Researcher: The target is a DUF2958 domain-containing protein from Anaerolineae: MDMLAQVKFFTPDSNWTWYATKFDGQDIFFGLVAGLEVELGYFSLSELQEVRGPWGLPIERDLHFEPQTLRVLIKKHKHERLRQISCSKLKMK

The starting antibody Fv, numbered sequentially along each chain, is: VH: QVQLVQSGAEVKKPGASVKVSCKASGYTFTMYHMHWVRQAPGQGLEWMGEIRPRNGNTNYNEKFKSRVTMTRDTSTSTVYMELSSLRSEDTAVYYCARSYGRSALSLWGQGTTVTVSS VL: DIQMTQSPSSLSASVGDRVTITCRASQGIDFFLAWYQQKPGKAPKLLIYSADILKTGVPSRFSGSGSGTDFTFTISSLQPEDIATYYCQQYDNYPFTFGQGTKLEIK

Computed backbone of the complex, before any changes:
Amino acid sequence: MDMLAQVKFFTPDSNWTWYATKFDGQDIFFGLVAGLEVELGYFSLSELQEVRGPWGLPIERDLHFEPQTLRVLIKKHKHERLRQISCSKLKMK
Amino acid sequence: QVQLVQSGAEVKKPGASVKVSCKASGYTFTMYHMHWVRQAPGQGLEWMGEIRPRNGNTNYNEKFKSRVTMTRDTSTSTVYMELSSLRSEDTAVYYCARSYGRSALSLWGQGTTVTVSS
Amino acid sequence: DIQMTQSPSSLSASVGDRVTITCRASQGIDFFLAWYQQKPGKAPKLLIYSADILKTGVPSRFSGSGSGTDFTFTISSLQPEDIATYYCQQYDNYPFTFGQGTKLEIK
């Protein structure tokens, strides 16, 4: 998967991140979402605009994001998710 | 725990209707799309349609469009699928399944067996 | 509608064998292809999405490849718990459609 993510959105008050490679000019992005799981597919701009985090904050666009391939981003977020799960189990003990 | 829990098995006669429920828990219900997929005994998987819980918009497989209705109740985080004018060939296990937007079906309910017999 | 054709329809292999299942789409679907595993009496379980991306928590012996119309699902070393029926599914266009399934058995 060599497509470049051009745009990054994130929740300022939680840990959800969206990366978009394509936009249909109206409502539909294609890209990666790192949320409860790492998923790849089509998602809606209008639905993103309705997202609010636990403190009621809307999503933001990362204005300093440098384009990266989906393959790199998938690896990054899958690795971070597995590490967080492992750390949580250790801390509970 | 993120899960989809479906209503129990149903036995119906030809010509009747059935309404199957799918309750979501452990995630924000309106952030995901919900699909219905059925499987007749010994057969493969057949996509029936989807609903967007945020606004109730639906997209039905043409095969079922005249007989299927999908609805949701955001206050209970529940999706419903109603299939009318039942025939014996509608005997199947009916699954709900979740996707983020238009993507693969990453989470599935346990299935609901619907038996249509005279 | 996009037809998905799996091959073979059934397969018998020994523990440790490399297993390959193919899936062909009747028109180009880019990489919008998923693979599911279904054990008797259970719901399908997503293994692979976007043709070659493993869902988190899926063992690394599973893999997928392909784009366009021709796709391959591979188990590098078959394990006893891999007895199941495997389905491909496209999500490029509506309606979503599944392959007919491949029943995998252990010799």

Modeller: All structures and binding outcomes here are computational estimates, and none has been measured.

Researcher: What does VH S106K do in CDR-H3?

Modeller: It ranks about level with the parent, which stays. Ser106 only grazes target Glu37 and Glu39, whereas lysine forms salt bridges with both and hydrogen-bonds to the target's Val38 backbone. VL Lys55 loses its own bridge to Glu37, however, which may cancel the gain.

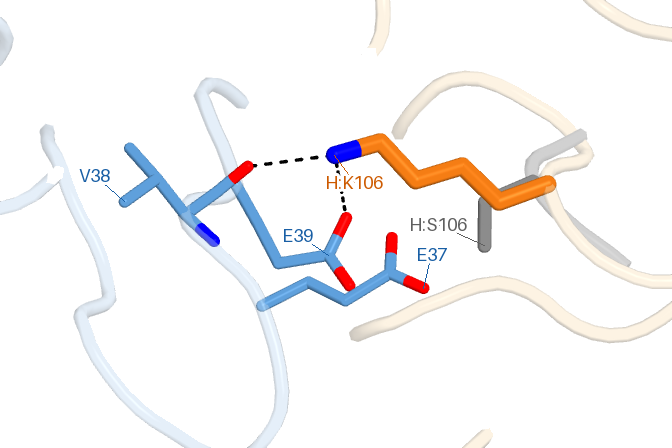
VH S106K, with the old side chain gray, the new one orange and target Glu37, Val38 and Glu39 blue. These views use one predicted model apiece and draw its polar contacts as dashes; some don't hold up in repeat predictions, and the text doesn't count them.

Researcher: And VH Y27D with VH Y32R, in CDR-H1?

Modeller: That mutant is predicted to bind far worse. Both tyrosines rest against target Leu36, and Tyr32 also meets target Trp16. The mutant cannot be placed reliably, but charges plausibly suit this hydrophobic patch poorly.

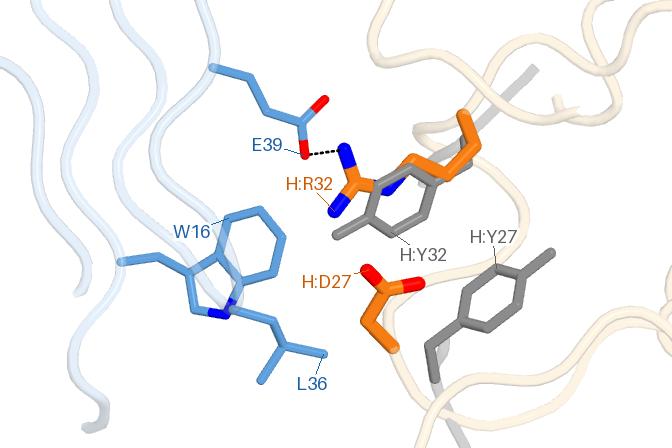
VH Y27D and Y32R beside target Trp16, Leu36 and Glu39.

Researcher: How about VH H33Y, in the same loop?

Modeller: It ranks higher and becomes the parent. Tyrosine keeps histidine's hydrogen bond to target Glu47 and also packs against that residue, so the larger ring seems to fill the site better. VL Ser50 also gains contact with target Met1.

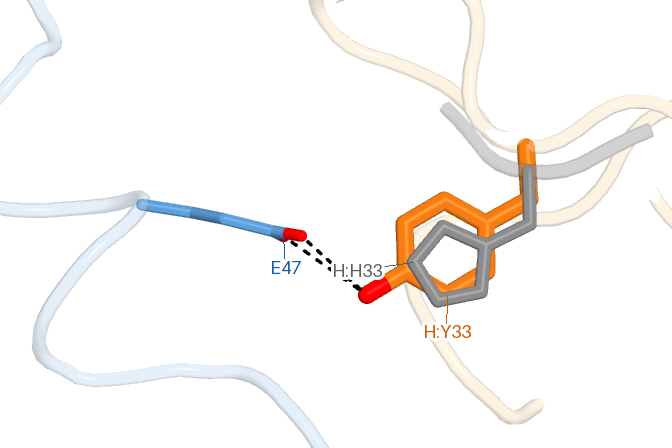
VH H33Y beside target Glu47.

Researcher: What about VH R52L in CDR-H2 with VH Y100V in CDR-H3?

Modeller: The pair ranks far lower. Leucine touches target Glu47 but cannot replace arginine's salt bridge to it. Valine keeps contact with target Trp16 and Val33 and adds Glu39, but loses tyrosine's packing against Trp18 and Phe43 and its hydrogen bond to Trp18. Either mutation could be responsible.

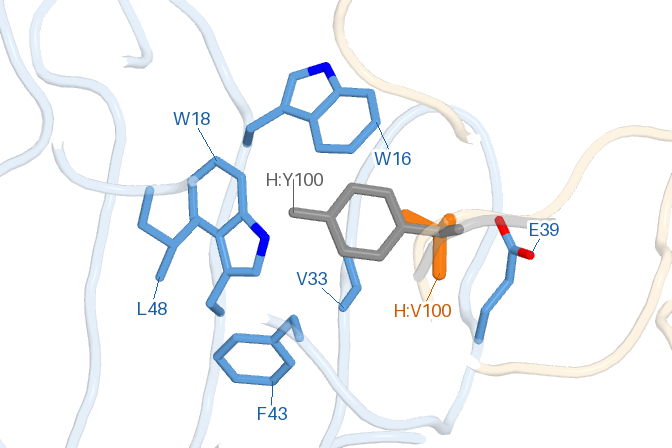
VH Y100V among target Trp16, Trp18, Val33, Glu39, Phe43 and Leu48.

Researcher: What happens with VH G101V, in CDR-H3?

Modeller: Predicted binding is far worse. Gly101 just brushes target Tyr42, and the valine mutant has no dependable pose. The loop may need glycine's small size or backbone freedom.

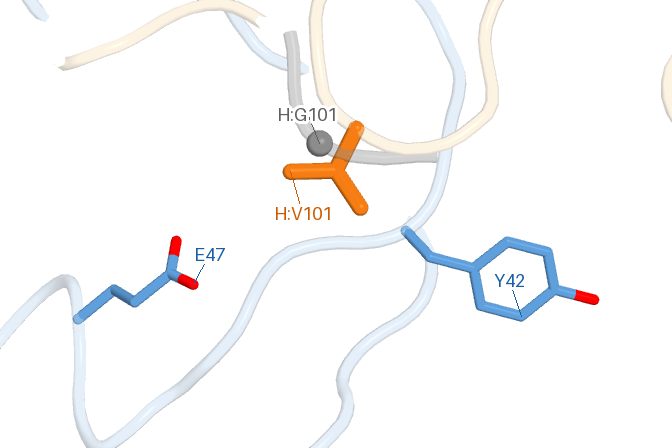
VH G101V near target Tyr42 and Glu47.

Researcher: And VL F31D in CDR-L1 with VL T56A in CDR-L2?

Modeller: This mutant ranks lower. Phe31 lies against target Met1, Met3 and Phe30, while aspartate hardly reaches Met1. Alanine drops threonine's faint contacts with target Lys78 and Leu82, and VL Ser50 leaves Met1. Lost hydrophobic packing seems the likelier cause, though the mutations are not separated.

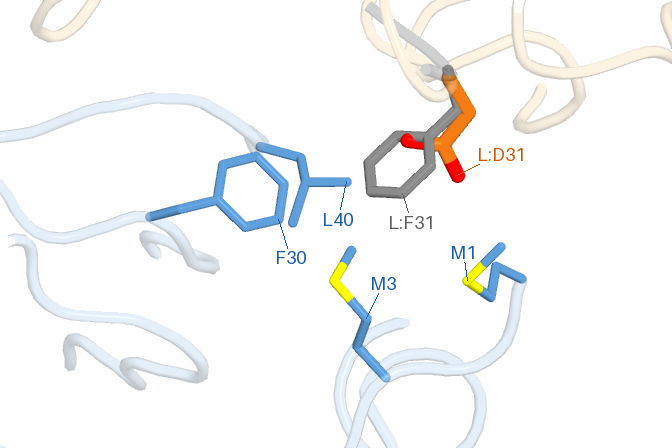
VL F31D near target Met1, Met3, Phe30 and Leu40.

Researcher: How does VL D52E fare, in CDR-L2?

Modeller: Its rank is essentially unchanged, so the parent stays. Either acid forms a salt bridge with target Arg71, and the extra length brings no evident benefit.

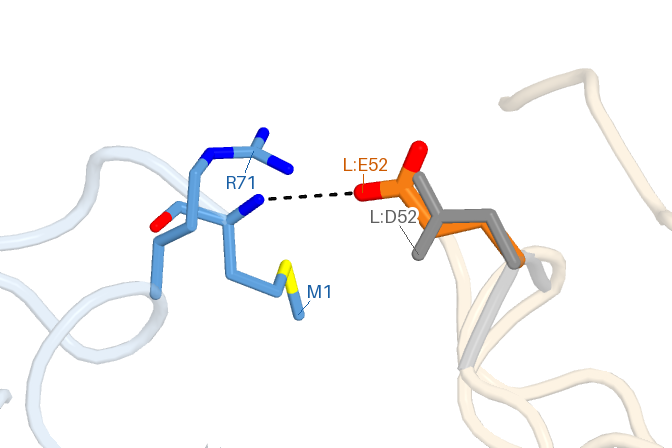
VL D52E with target Met1 and Arg71.

Researcher: What about VH S103E, in CDR-H3?

Modeller: It is predicted to bind much worse. Ser103 sits lightly against target Glu39, Leu40 and Gly41. The mutant's placement is uncertain, but glutamate could crowd this strand and be repelled by Glu39.

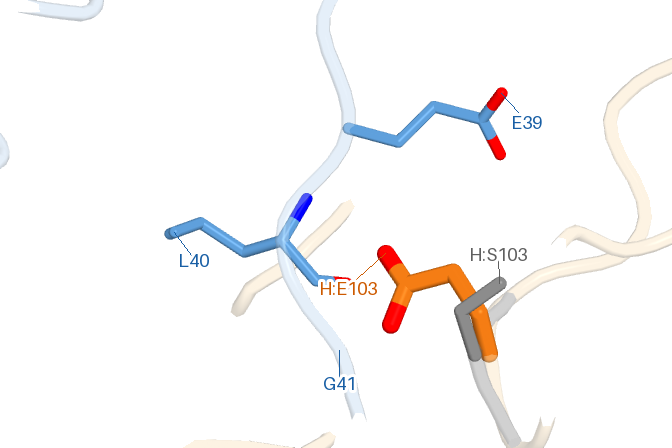
VH S103E beside target Glu39, Leu40 and Gly41.

Researcher: And VH Y32V together with VL F31L?

Modeller: They rank far lower. The parent's rings cover separate target patches, VH Tyr32 on Trp16 and Leu36, and VL Phe31 on Met1, Met3 and Phe30. Smaller aliphatic groups may cover them less well, but there is no reliable pose to confirm that.

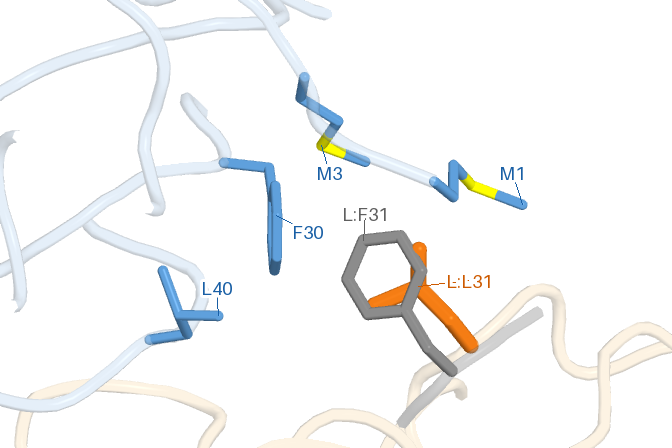
VL F31L with target Met1, Met3, Phe30 and Leu40.

Researcher: What does VH Y32F do alongside the framework mutation VL Y49R?

Modeller: That combination is predicted to bind far worse, and its geometry is unresolved. In the parent, VL Tyr49 hydrogen-bonds to the target's Val38 backbone and lies against Glu39 and Leu40. Arginine may fit poorly there despite the nearby acid, though the missing hydroxyl at VH position 32 could also matter.

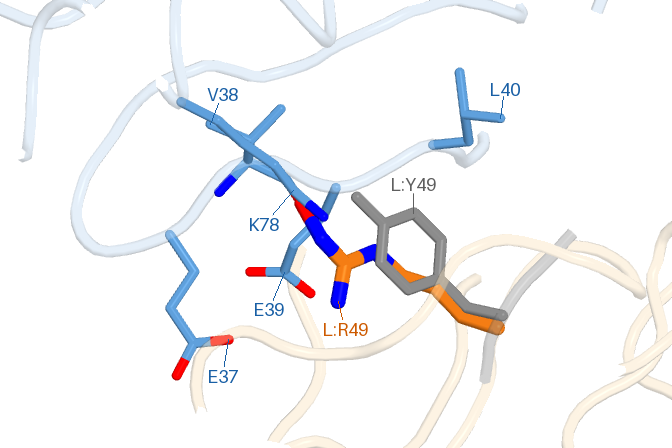
VL Y49R near target Glu37, Val38, Glu39, Leu40 and Lys78.

Researcher: How about VH Y100G with VL D92G, in the two CDR3 loops?

Modeller: The mutant ranks far lower, with no trustworthy pose. Glycine removes the VH ring that meets target Trp16, Trp18, Val33 and Phe43, whereas VL Asp92 only skims target Tyr42. The ring is probably the greater loss, although both glycines could loosen their loops.

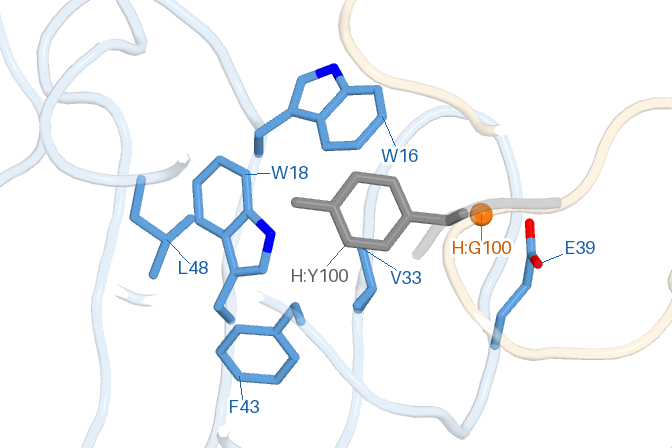
VH Y100G among target Trp16, Trp18, Val33, Glu39, Phe43 and Leu48.

Researcher: And VL F31Y with VL Y49N?

Modeller: This pair is predicted to bind better and is carried forward. Asn49 keeps the hydrogen bond to the target's Val38 backbone and the contact with Glu39, but releases Leu40. VL Ser50 now packs against Leu40 and bonds to its backbone, perhaps because its neighbour is smaller. Tyr31 only grazes target Met1, making less contact than phenylalanine, and VL Asp52 loses its bridge to target Arg71. The contacts point toward position 49, without isolating it.

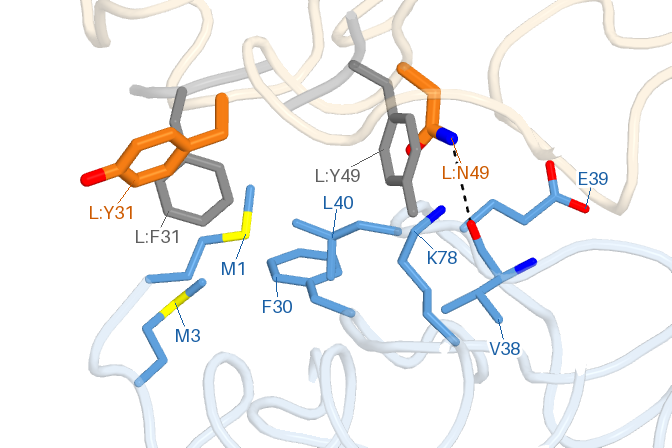
VL F31Y and Y49N with target Met1, Met3, Phe30, Val38, Glu39 and Leu40.

Researcher: What does VH G101W do?

Modeller: It ranks far below the parent. Tryptophan reaches target Tyr42, Phe43, Ser44 and Glu47, much more than glycine does, but VL Ser50 loses its hydrogen bond to target Leu40. Taken with the valine result, this suggests that bulk here disturbs the fit even when it adds contacts.

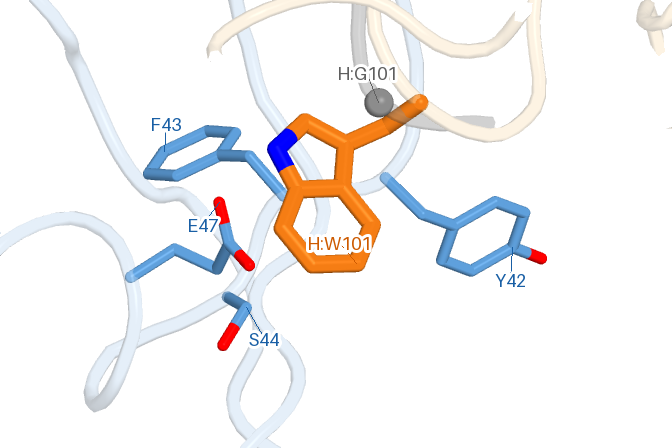
VH G101W against target Tyr42, Phe43, Ser44 and Glu47.

Researcher: What about VH S103N with VL N49S?

Modeller: Modelled binding is far worse. VH Asn103 replaces serine's light touch with hydrogen bonds to target Glu39 and the Leu40 backbone. However, VL Ser49 loses asparagine's hold on target Val38 and Glu39, VL Ser50 loses its bond to Leu40, and VL Lys55 and Thr56 lose contacts with target Glu37. These losses may outweigh the new bonds, and either mutation could cause the drop.

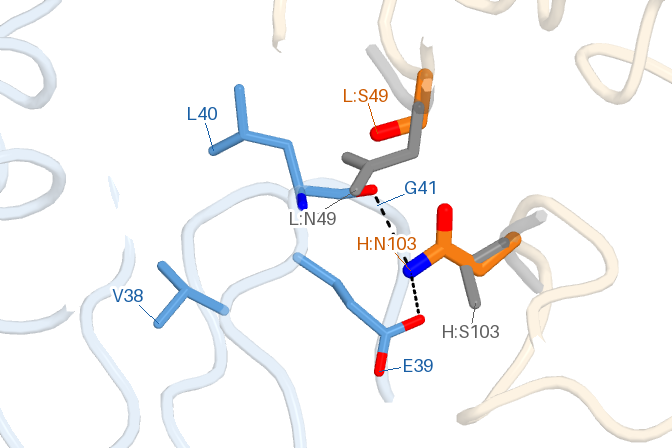
VH S103N and VL N49S along target Val38, Glu39, Leu40 and Gly41.

Researcher: How does VL D52P fare?

Modeller: It ranks higher and is the new parent. Asp52, already without its salt bridge, scarcely meets target Met1, while proline's nonpolar ring packs against it. VL Lys55 gains a salt bridge to target Glu37, and VH Ser103 replaces VL Ser50 in bonding to the target's Leu40 backbone. Proline may also help by stiffening CDR-L2.

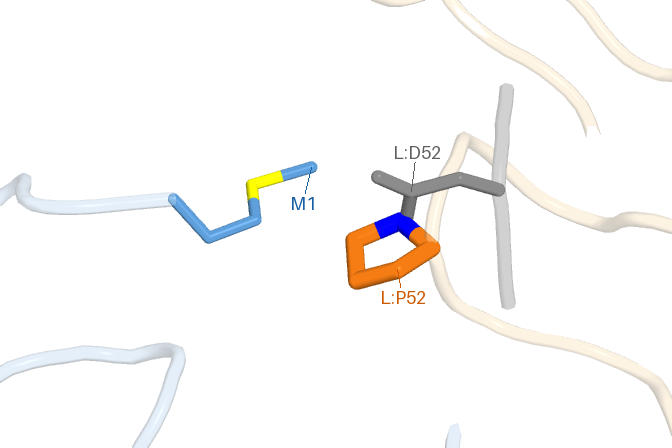
VL D52P beside target Met1.

Researcher: And VH M31L in CDR-H1 with VH A104S in CDR-H3?

Modeller: Predicted binding improves, and both are kept. Leucine retains methionine's contact with target Trp16 and trades Val51 for Leu90 and Met92. VH Arg54 gains a salt bridge to target Glu47, although VH Tyr32 leaves target Leu36 and VH Tyr100 leaves target Phe43. Neither alanine nor serine at VH position 104 touches the target consistently, so leucine is the more obvious contributor, but an indirect effect of serine remains possible.

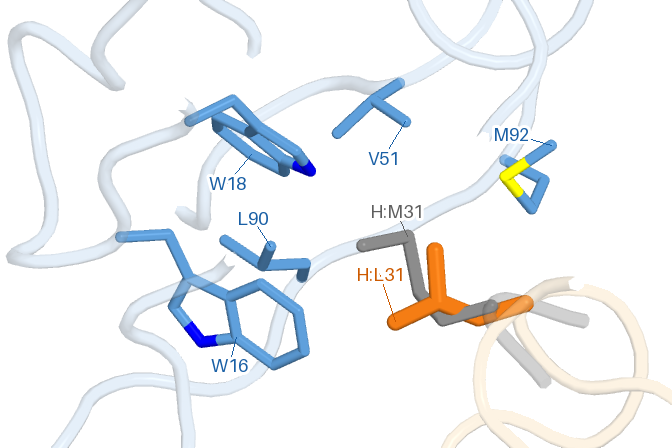
VH M31L among target Trp16, Trp18, Val51, Leu90 and Met92.

Researcher: What about VL N49Y, restoring the starting residue?

Modeller: It ranks far lower, so asparagine stays. In this parent, Asn49 touches target Glu39 and bonds to the Leu40 backbone. Tyrosine bonds to target Val38 instead and packs against Glu39 and Leu40. Meanwhile VH Ser103 and VL Phe32 lose contacts with Leu40, and VL Thr56 loses its backbone bond to target Glu37. This single mutation shows that asparagine is favored in this setting, probably because the ring displaces its neighbours.

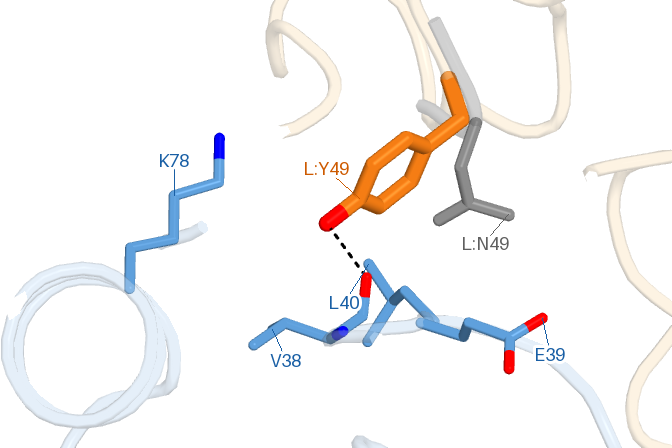
VL N49Y near target Val38, Glu39, Leu40 and Lys78.

Researcher: Which design ranks highest overall?

Modeller: The one carrying VH M31L, H33Y and A104S with VL F31Y, Y49N and D52P. It is predicted to bind far better than the start, with a confidently modelled interface: VH: QVQLVQSGAEVKKPGASVKVSCKASGYTFTLYYMHWVRQAPGQGLEWMGEIRPRNGNTNYNEKFKSRVTMTRDTSTSTVYMELSSLRSEDTAVYYCARSYGRSSLSLWGQGTTVTVSS VL: DIQMTQSPSSLSASVGDRVTITCRASQGIDYFLAWYQQKPGKAPKLLINSAPILKTGVPSRFSGSGSGTDFTFTISSLQPEDIATYYCQQYDNYPFTFGQGTKLEIK

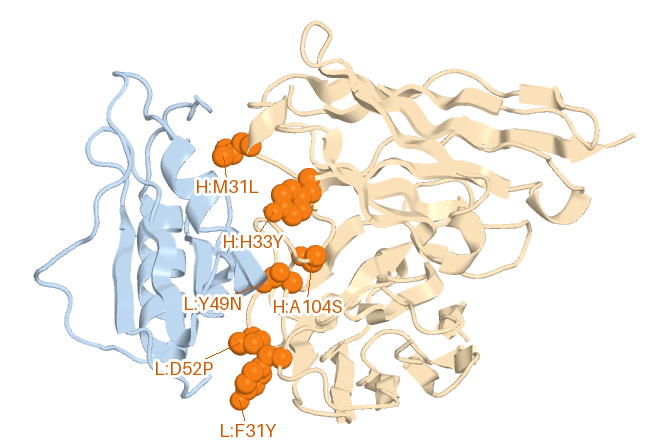
The final complex, with the target pale blue, the binder pale orange and the mutated side chains as orange spheres.

Researcher: What does this target want from a binder?

Modeller: In VH, the predictions favor a large aromatic, Tyr100, against target Trp16, Trp18 and Val33, and a hydrophobic Leu31 reaching Trp16, Leu90 and Met92. The target's acidic helix suits hydrogen-bond donors and positive charge, with VH Tyr33 at Glu47 and VH Arg54 at Glu47 and Glu50.

Along the target's strand, they favor backbone hydrogen bonds: VH Arg102 pairs with Tyr42, while compact, polar VH Ser103 and VL Asn49 bond to Leu40. Aromatic VL Tyr31 and Phe32 and nonpolar VL Pro52 cover target Met1, Met3, Phe30 and Leu40, while VL Lys55 and Thr56 engage target Glu37.

They disfavor bulk at VH Gly101, an acid at VH Ser103 and a return to tyrosine at VL position 49. Paired mutations also argue against replacing the interface rings with small or charged residues. Extra contacts offer little when they cost neighbouring ones.